User: The target is a MAGE domain-containing protein from Ditrysia, possibly just one domain: MVRSTRKEGSTSRVEESPNTNPNAVTECVRYILCREGSKVPIKRSEIKDYLSTSSQISQNDMNSIILESERVLKKIYGFKLVQIASKSGVQYIVVLAELCEDSLLSTVTDVSHRQLLVAALTHIFMTGGPVKDDDMWNFLTETGLLKETDNAGRKIITNLFTKQLYLKYTKVGENELARYVFEWGQRAIEEVPKIFLLNKMAQAFERDPNDWIEQYQVCTVTD

The starting design is a 93-residue minibinder: MSKFEELKEKYKDSKVYLYIKYLQEAREYNKKGEYGKAKDAYGKAYKARLQIKDSDEDEKEILKKVYSDDDEEAFEKLLEKLIKYYRKNYFPD

Predicted starting complex, target first:
């Protein structure tokens, strides 16, 4: 364990304590922040590869470096690192540590993409998802957010939003009965307040949010 | 002049404005590959974020302006489209 109070002259130590290497934590935080804006998940292997080339670390230090980096990200930068298990291994996404109206201040995103995402998430939430892909396409066409022939717009939903983990797009069923369905992805669960959507929909319907019993229960249990 | 540039001139010392400004700078530095500068800008953004007080009426007004001038109007138009769909297909009465 390397103690921070002994950084001066500590380069000659025979045995390092499990205290996390400050230089490696600084580089890990820098790497994670450089990935924040793209919204693409960060593979644990990508972090390991970066640290192996930019800092001299052992494989056994990775858990402690990531743990301390999570603390720095939250305390200094206001981000949390959310771990996601996938078939290809452990991944992370970077989200705001506290949900608030400020999470909607990410206004640098393309307005048309944001409208598509909010509409898709609202539809999944209001119908009690998962939502079949043909239902989603009919919904987006009827609302005028996509044209029937807009394959590029469909790819934004099936590819970009799923790559960013705003949506989960999975095949269910077998053979010729297989269908794709949409669900909220983990990034949407972390970033988008369901109570905000419910309140806006209730206001527009001139109803009490409590009138949507199942959706309201989801908002009061998970928020 | 864009609405953000108008807010920049009027509220250049606002903590909400500084938060948004530094977030945008951080992401621009990331696009340029200047990761050290991006990290510093992310830190400045959060420091400004922490200085926003619930009781500060000027900051609340700035926050409303940032929301309402571009995003809220677009969101209201989106809601009109969604409500028309749901009335037709799930609440026909």
């Amino acid at each position: 364990m390397v103690r921070s109070t002994r950084k001066e002259g500590s380069t000659s130590r025979v045995e390092e304590s499990p205290n996390t290497n400050p230089n490696a934590v600084t580089e890990c935080v820098r790497y994670i922040l450089c990935r924040e804006g793209s919204k693409v998940p960060i593979k644990r292997s990508e972090i390991k590869d970066y640290l192996s080339t930019s800092s001299q670390i052992s494989q056994n230090d990775m858990n402690s470096i990531i743990l301390e980096s999570e603390r720095v990200l939250k305390k200094i930068y206001g981000f949390k690192l959310v771990q996601i298990a996938s078939k290809s291994g452990v991944q992370y996404i970077v989200v705001l540590a506290e949900l608030c109206e400020d999470s909607l201040l990410s206004t640098v995103t393309d307005v048309s993409h944001r409208q598509l995402l909010v509409a898709a998430l609202t539809h999944i939430f209001m119908t009690g998802g998962p939502v079949k892909d043909d239902d989603m396409w009919n919904f987006l066409t009827e609302t005028g957010l996509l044209k029937e022939t807009d394959n590029a717009g469909r790819k934004i939903i099936t590819n970009l939003f799923t790559k960013q983990l705003y949506l989960k797009y999975t095949k269910v069923g077998e053979n010729e009965l297989a269908r794709y369905v949409f669900e909220w992805g983990q990034r949407a669960i972390e970033e988008v307040p369901k109570i905000f959507l419910l309140n806006k929909m209730a206001q527009a319907f001139e109803r009490d949010p409590n009138d949507w019993i199942e959706q309201y229960q989801v908002c009061t249990v998970t928020d | 002049m864009s609405k953000f540039e108008e807010l920049k001139e009027k509220y250049k010392d606002s903590k909400v404005y500084l938060y948004i400004k530094y977030l945008q700078e951080a992401r621009e530095y990331n696009k340029k590959g200047e990761y050290g500068k991006a990290k510093d800008a992310y830190g400045k953004a959060y420091k400004a974020r922490l200085q926003i007080k619930d009781s500060d009426e000027d900051e609340k007004e700035i926050l409303k302006k940032v929301y309402s001038d571009d995003d809220e109007e677009a969101f209201e138009k989106l809601l009109e489209k969604l409500i028309k769909y749901y009335r037709k297909n799930y609440f026909p009465d």

Where do they meet?

Model: Binder helices 2 and 3 lie against target L33, E36 and I76 to F79. Binder helix 5 covers a largely nonpolar surface that includes target V118, F139, M201 and F205. All structures and binding outcomes here come from computation, not measurement.

User: The first round edits the binder from Y to E at position 46. What happens?

Model: Y46 rests on target I76, Y77 and G78. Predicted affinity falls sharply, and no reliable pose emerges. A carboxylate probably cannot replace a broad ring on this mostly nonpolar patch.

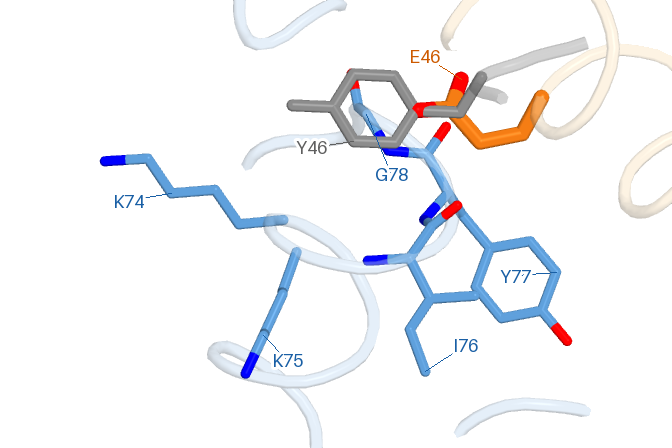
Y to E at position 46 near target K74 to G78, with the old side chain gray, the new one orange and target residues blue. These views use one predicted model apiece and draw its polar contacts as dashes; the text counts only contacts that most of the models share.

User: What about R to N at position 27, R to W at 87 and F to Y at 91?

Model: R27 forms a salt bridge with target E36, while R87 and F91 touch target F205. The combination is computed to be unfavorable. W87 still meets F205, but N27 and Y91 have no stable partners. Losing the charge pair may contribute, though no edit is isolated.

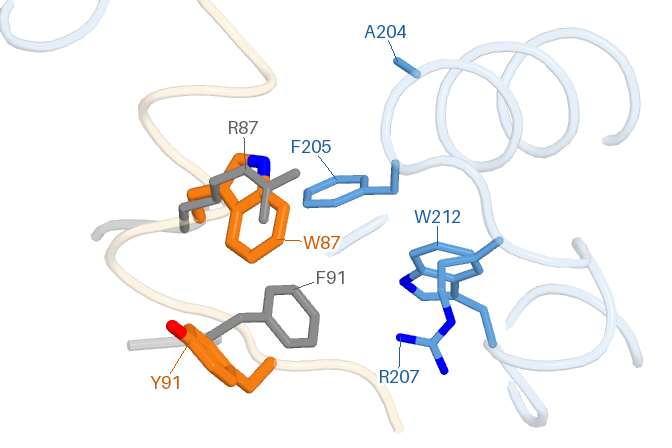
R to W at position 87 and F to Y at 91, near target A204, F205 and R207.

User: And Y to K at position 46?

Model: This replaces the ring on target I76 to G78. Computed binding goes down, and the pose is uncertain. Since both charges fare badly, the missing ring may be the common problem.

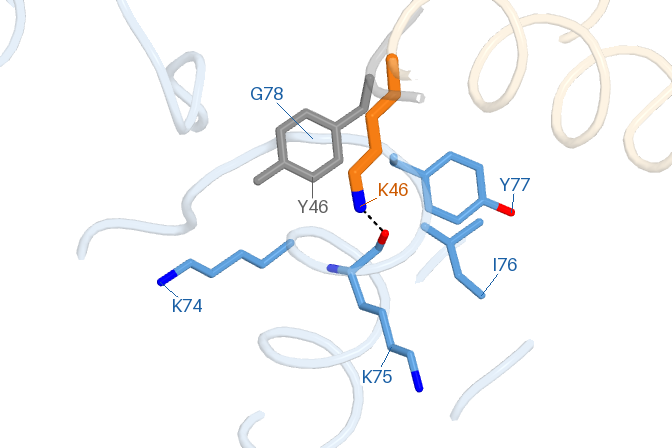
Y to K at position 46, beside target K74 to G78.

User: Y to I at position 19?

Model: Y19, in helix 2, only grazes target L96. The predicted loss is large, with no dependable pose. So faint a contact doesn't explain it.

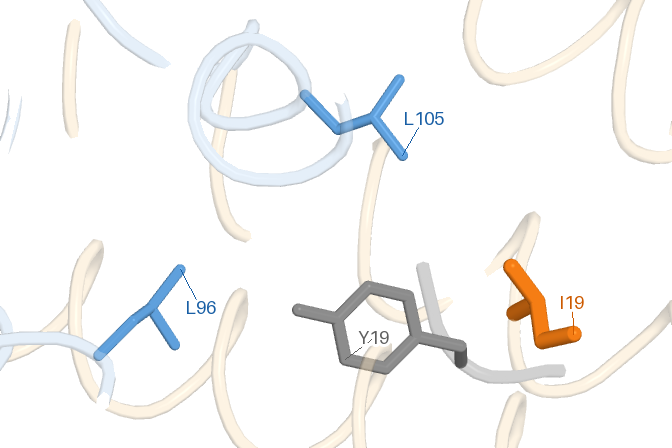
Y to I at position 19, overlaid on the earlier pose near target L96 and L105.

User: How does Y to L at position 46 fare?

Model: The tyrosine on target I76 to G78 gives way to an aliphatic side chain. Predicted affinity falls, again without a trustworthy pose. Hydrophobicity alone seems insufficient here.

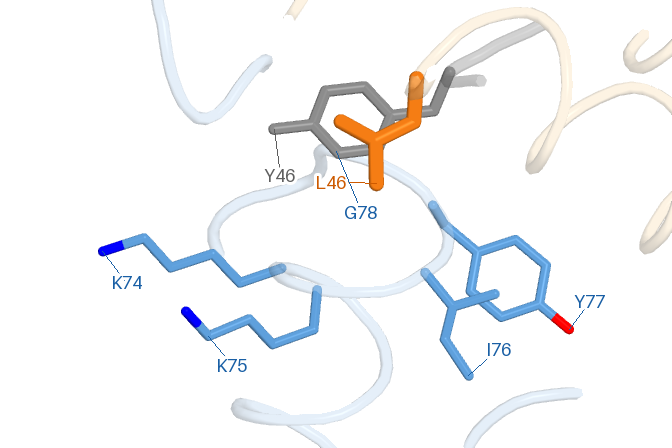
Y to L at position 46, beside target K74 to G78.

User: N to L at position 30, with Y to Q at 46?

Model: N30 hydrogen-bonds to the backbone of target L33 and touches C34; Y46 covers target I76 to G78. The pair brings a predicted loss. L30 merely packs against L33, and Q46 reaches only Y77. Either reduction could be responsible.

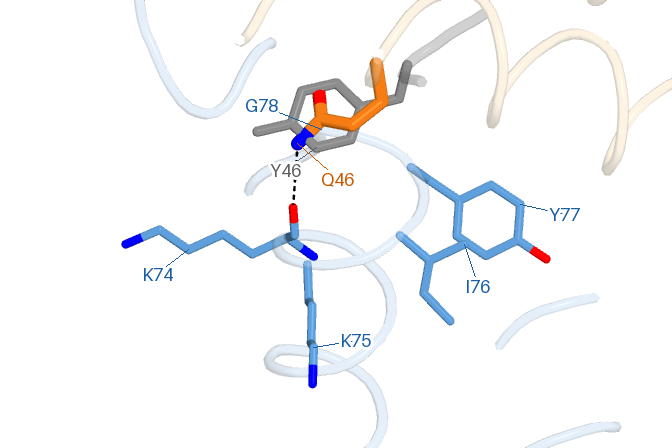
Y to Q at position 46, beside target K74 to G78.

User: F to W at position 75?

Model: F75, in helix 5, lies against target F196 and K200. Computed binding is essentially unchanged. W75 trades F196 for target L104 and V118, suggesting room for either ring. The working design is still the starting one.

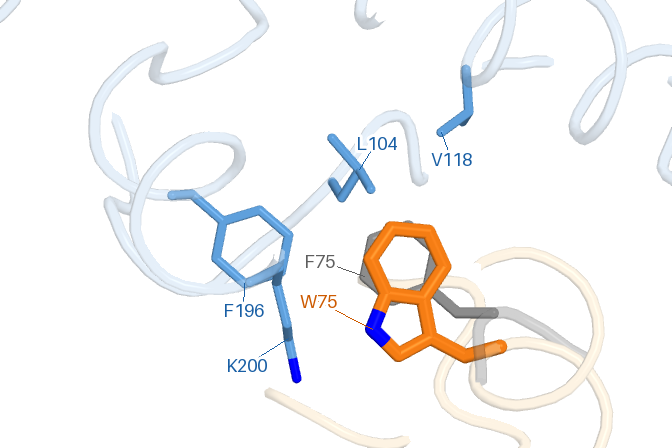
F to W at position 75, among target L104, V118, F196 and K200.

User: D to E at position 56, E to Q at 59 and Y to F at 86?

Model: D56 and E59 have no lasting target contacts. Y86 hydrogen-bonds to target H123 and packs against it, F139, M201 and F205. Predicted affinity rises, and all three edits enter the working design. F86 gives up the hydrogen bond and F139 but adds target T122 and M126. Q59 brushes target S103, and E56 stays free. Phenylalanine may suit these nonpolar surroundings, but the credit cannot be divided.

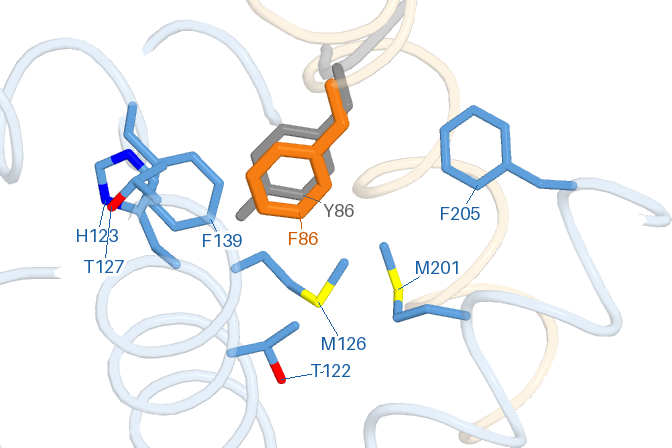
Y to F at position 86, near target T122, H123, M126, M201 and F205.

User: A to E at position 74, with L to E at 82?

Model: A74 skims target Q115, while L82 sits against target A119, T122 and F139. Computed binding goes down. E74 finds no steady partner, and E82 hydrogen-bonds to target H123. That bond may not repay the cost of burying a charge, though either edit could matter.

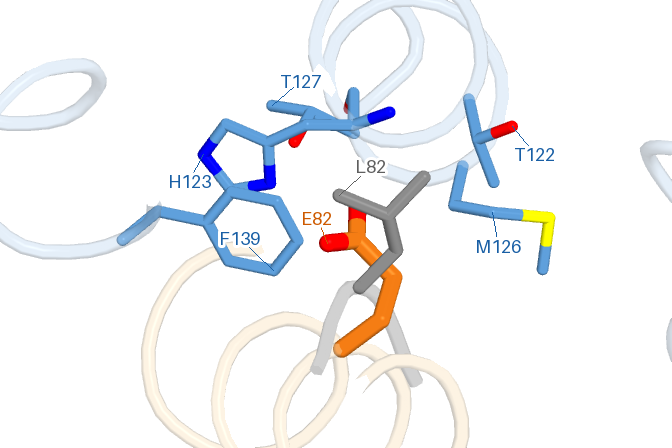
L to E at position 82 near target H123, M126 and F139, with the old binder overlaid on the new pose.

User: I to L at position 52, with Y to L at 67?

Model: I52 lightly touches target L105, and Y67, in helix 4, packs against target V108. Together they are computed to be strongly unfavorable. L52 loses contact, and L67 only grazes target V108 and R114. Leucine may lack the ring's reach, but the effects aren't separated.

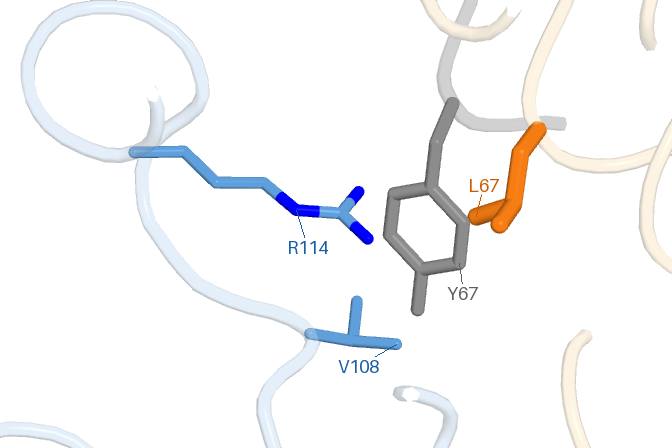
Y to L at position 67 near target V108 and R114, with the old binder overlaid on the new pose.

User: I to V at position 83?

Model: I83 meets target M201, A204 and F205. Predicted affinity holds about level, and the working design keeps isoleucine. V83 loses M201, while binder R87 gains a hydrogen bond to F205's backbone, perhaps compensating.

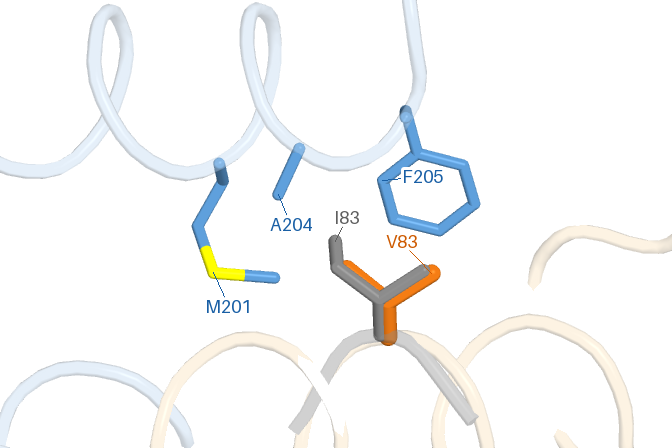
I to V at position 83, near target M201, A204 and F205.

User: R to F at position 49?

Model: R49, in helix 3, hydrogen-bonds to the backbone of target E98. This is a predicted gain and is carried forward. The pose shifts, with F49 against target K75 and I76. The ring probably extends the nonpolar packing beside binder Y46, without placing a positive charge near K75.

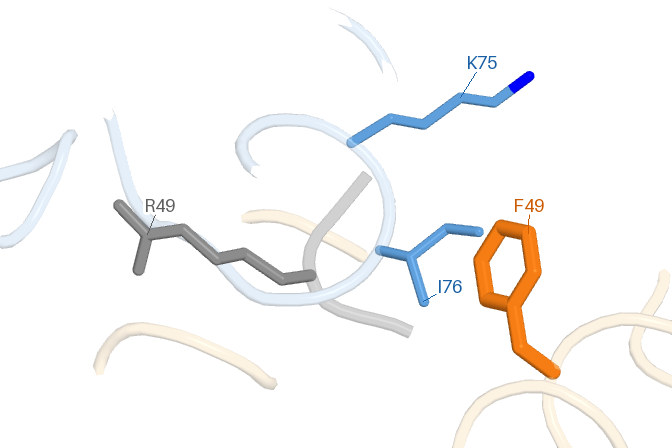
R to F at position 49 near target K75 and I76, with the old binder overlaid on the new pose.

User: E to M at position 57?

Model: E57 is a loop residue with no regular target contact. Computed binding goes up, so the working design takes the edit. M57 has no partner either. Elsewhere, binder L23 meets target Y77 and binder K60 pairs with target E98, so any benefit seems indirect.

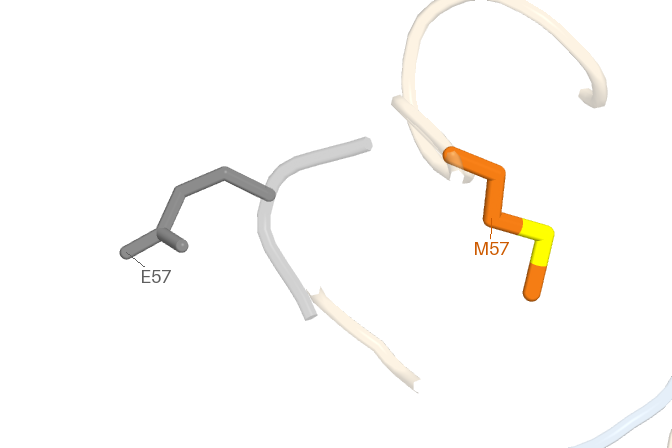
E to M at position 57, with the old binder overlaid on the new pose and no target residue close enough to draw.

User: L to M at position 78?

Model: L78 nestles against target Q115, V118 and L145. Predicted affinity falls steeply. M78 keeps those neighbors, but the pose moves, and binder Y19, L23 and N30 lose contacts. Leucine's branched shape may seat helix 5 in a way flexible methionine cannot.

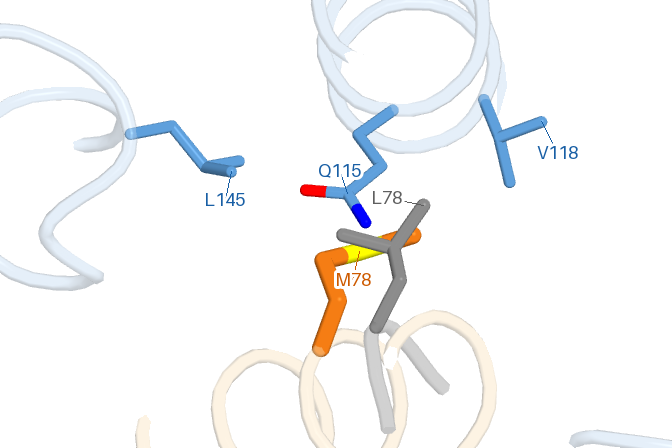
L to M at position 78, among target Q115, V118 and L145.

User: L to F at position 23, with E to P at 76?

Model: L23 touches target Y77, and E76 just reaches target K200. The pair is computed to be favorable and joins the working design. F23 stays on Y77, P76 brushes target D102, and binder R27 regains its salt bridge with target E36. Ring-to-ring packing could help, as could proline stiffening the early part of helix 5; neither is tested alone.

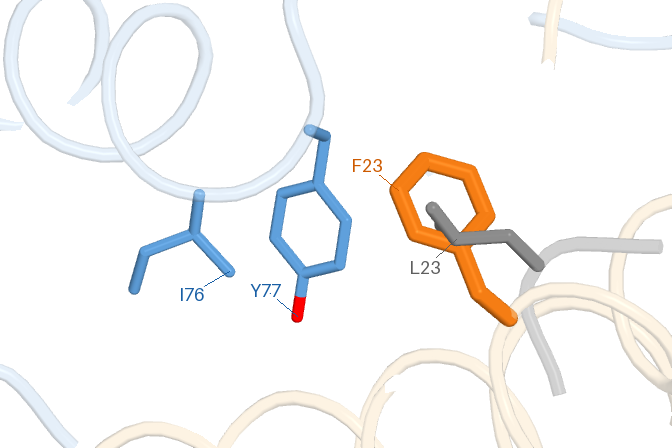
L to F at position 23, near target I76 and Y77.

User: Y to H at position 46?

Model: Y46 now lies on target V72 and I76. The result is a predicted loss. H46 keeps only I76, and binder R27 and N30 let go of target E36. The smaller, more polar ring probably covers this patch less well.

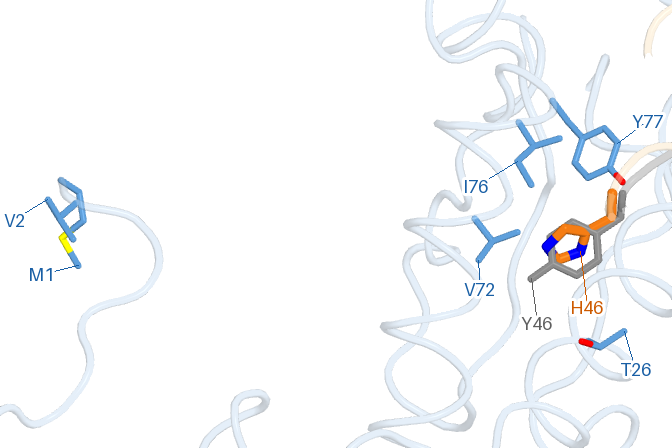
Y to H at position 46, near target V72, I76 and Y77.

User: Y to T at position 85?

Model: Y85 packs against target E142 and T143 and hydrogen-bonds to T143's backbone. Computed binding goes down substantially. T85 touches both and target F139, but the hydrogen bond disappears. Threonine is probably too short to replace the ring and its distant hydroxyl.

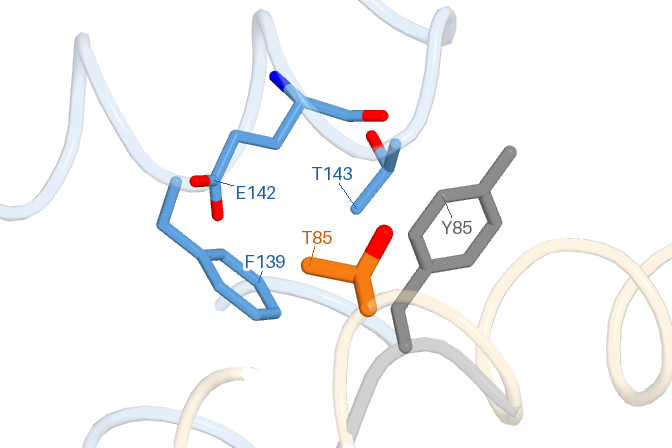
Y to T at position 85, near target F139, E142 and T143.

User: Y to F at position 42, D to E at 69 and L to Y at 82?

Model: Y42 packs against target L33, Y77 and F79 and hydrogen-bonds to E36. D69 contacts target S103 and pairs with R114, while L82 meets target V118 and A119. Predicted affinity falls, and the working design stands. F42 loses E36 and F79, E69 keeps R114 but loses S103, and Y82 moves to target T143 and L145. Lost hydrogen bonds or added bulk could each be responsible.

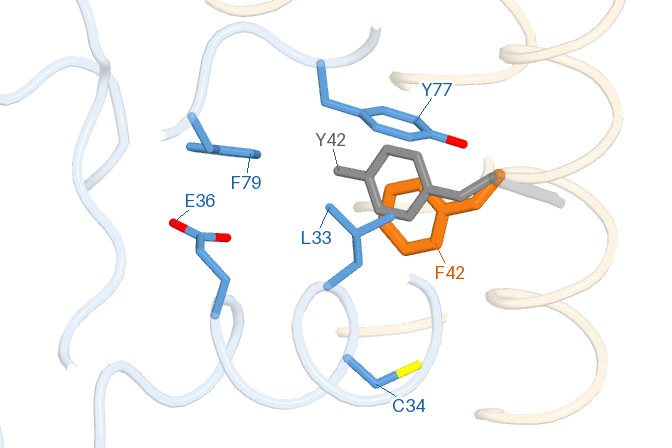
Y to F at position 42, near target L33, E36, Y77 and F79.

User: Which design comes out best?

Model: This one, with a confidently modelled interface and a large predicted gain over the start: MSKFEELKEKYKDSKVYLYIKYFQEAREYNKKGEYGKAKDAYGKAYKAFLQIKDSEMDQKEILKKVYSDDDEEAFPKLLEKLIKYFRKNYFPD

Its edited residues are F23, F49, E56, M57, Q59, P76 and F86.

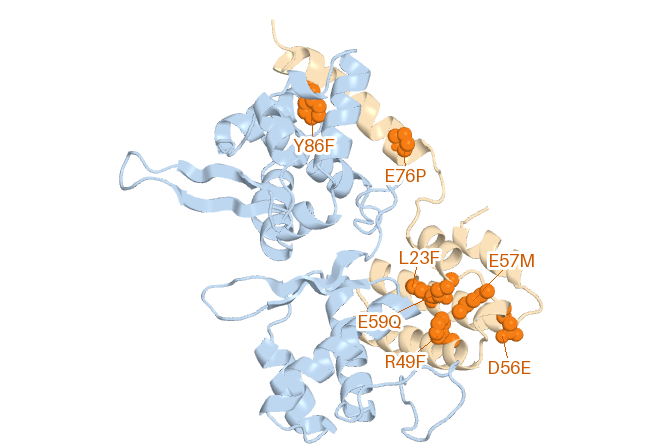
The final complex, with the target pale blue, the binder pale orange and side chains differing from the start as orange spheres.

User: What does this target want from a binder?

Model: The predictions favor aromatic rings around target K75 to F79: binder Y46 and F49 most clearly, with F23, Y42 and Y67 supported by combined edits. They also favor polar partners for target E36, supplied by binder R27, N30 and Y42.

Along helix 5, they favor leucine at 78 and probably 82 against target V118, phenylalanine at 86 near target M201, and tyrosine at 85 reaching target T143. Position 75 accepts F or W, and 83 accepts I or V.

They argue against charged or smaller side chains at 46, methionine at 78, threonine at 85 and probably a charge at 82. Replacing binder Y19 also looks risky, despite its faint starting contact.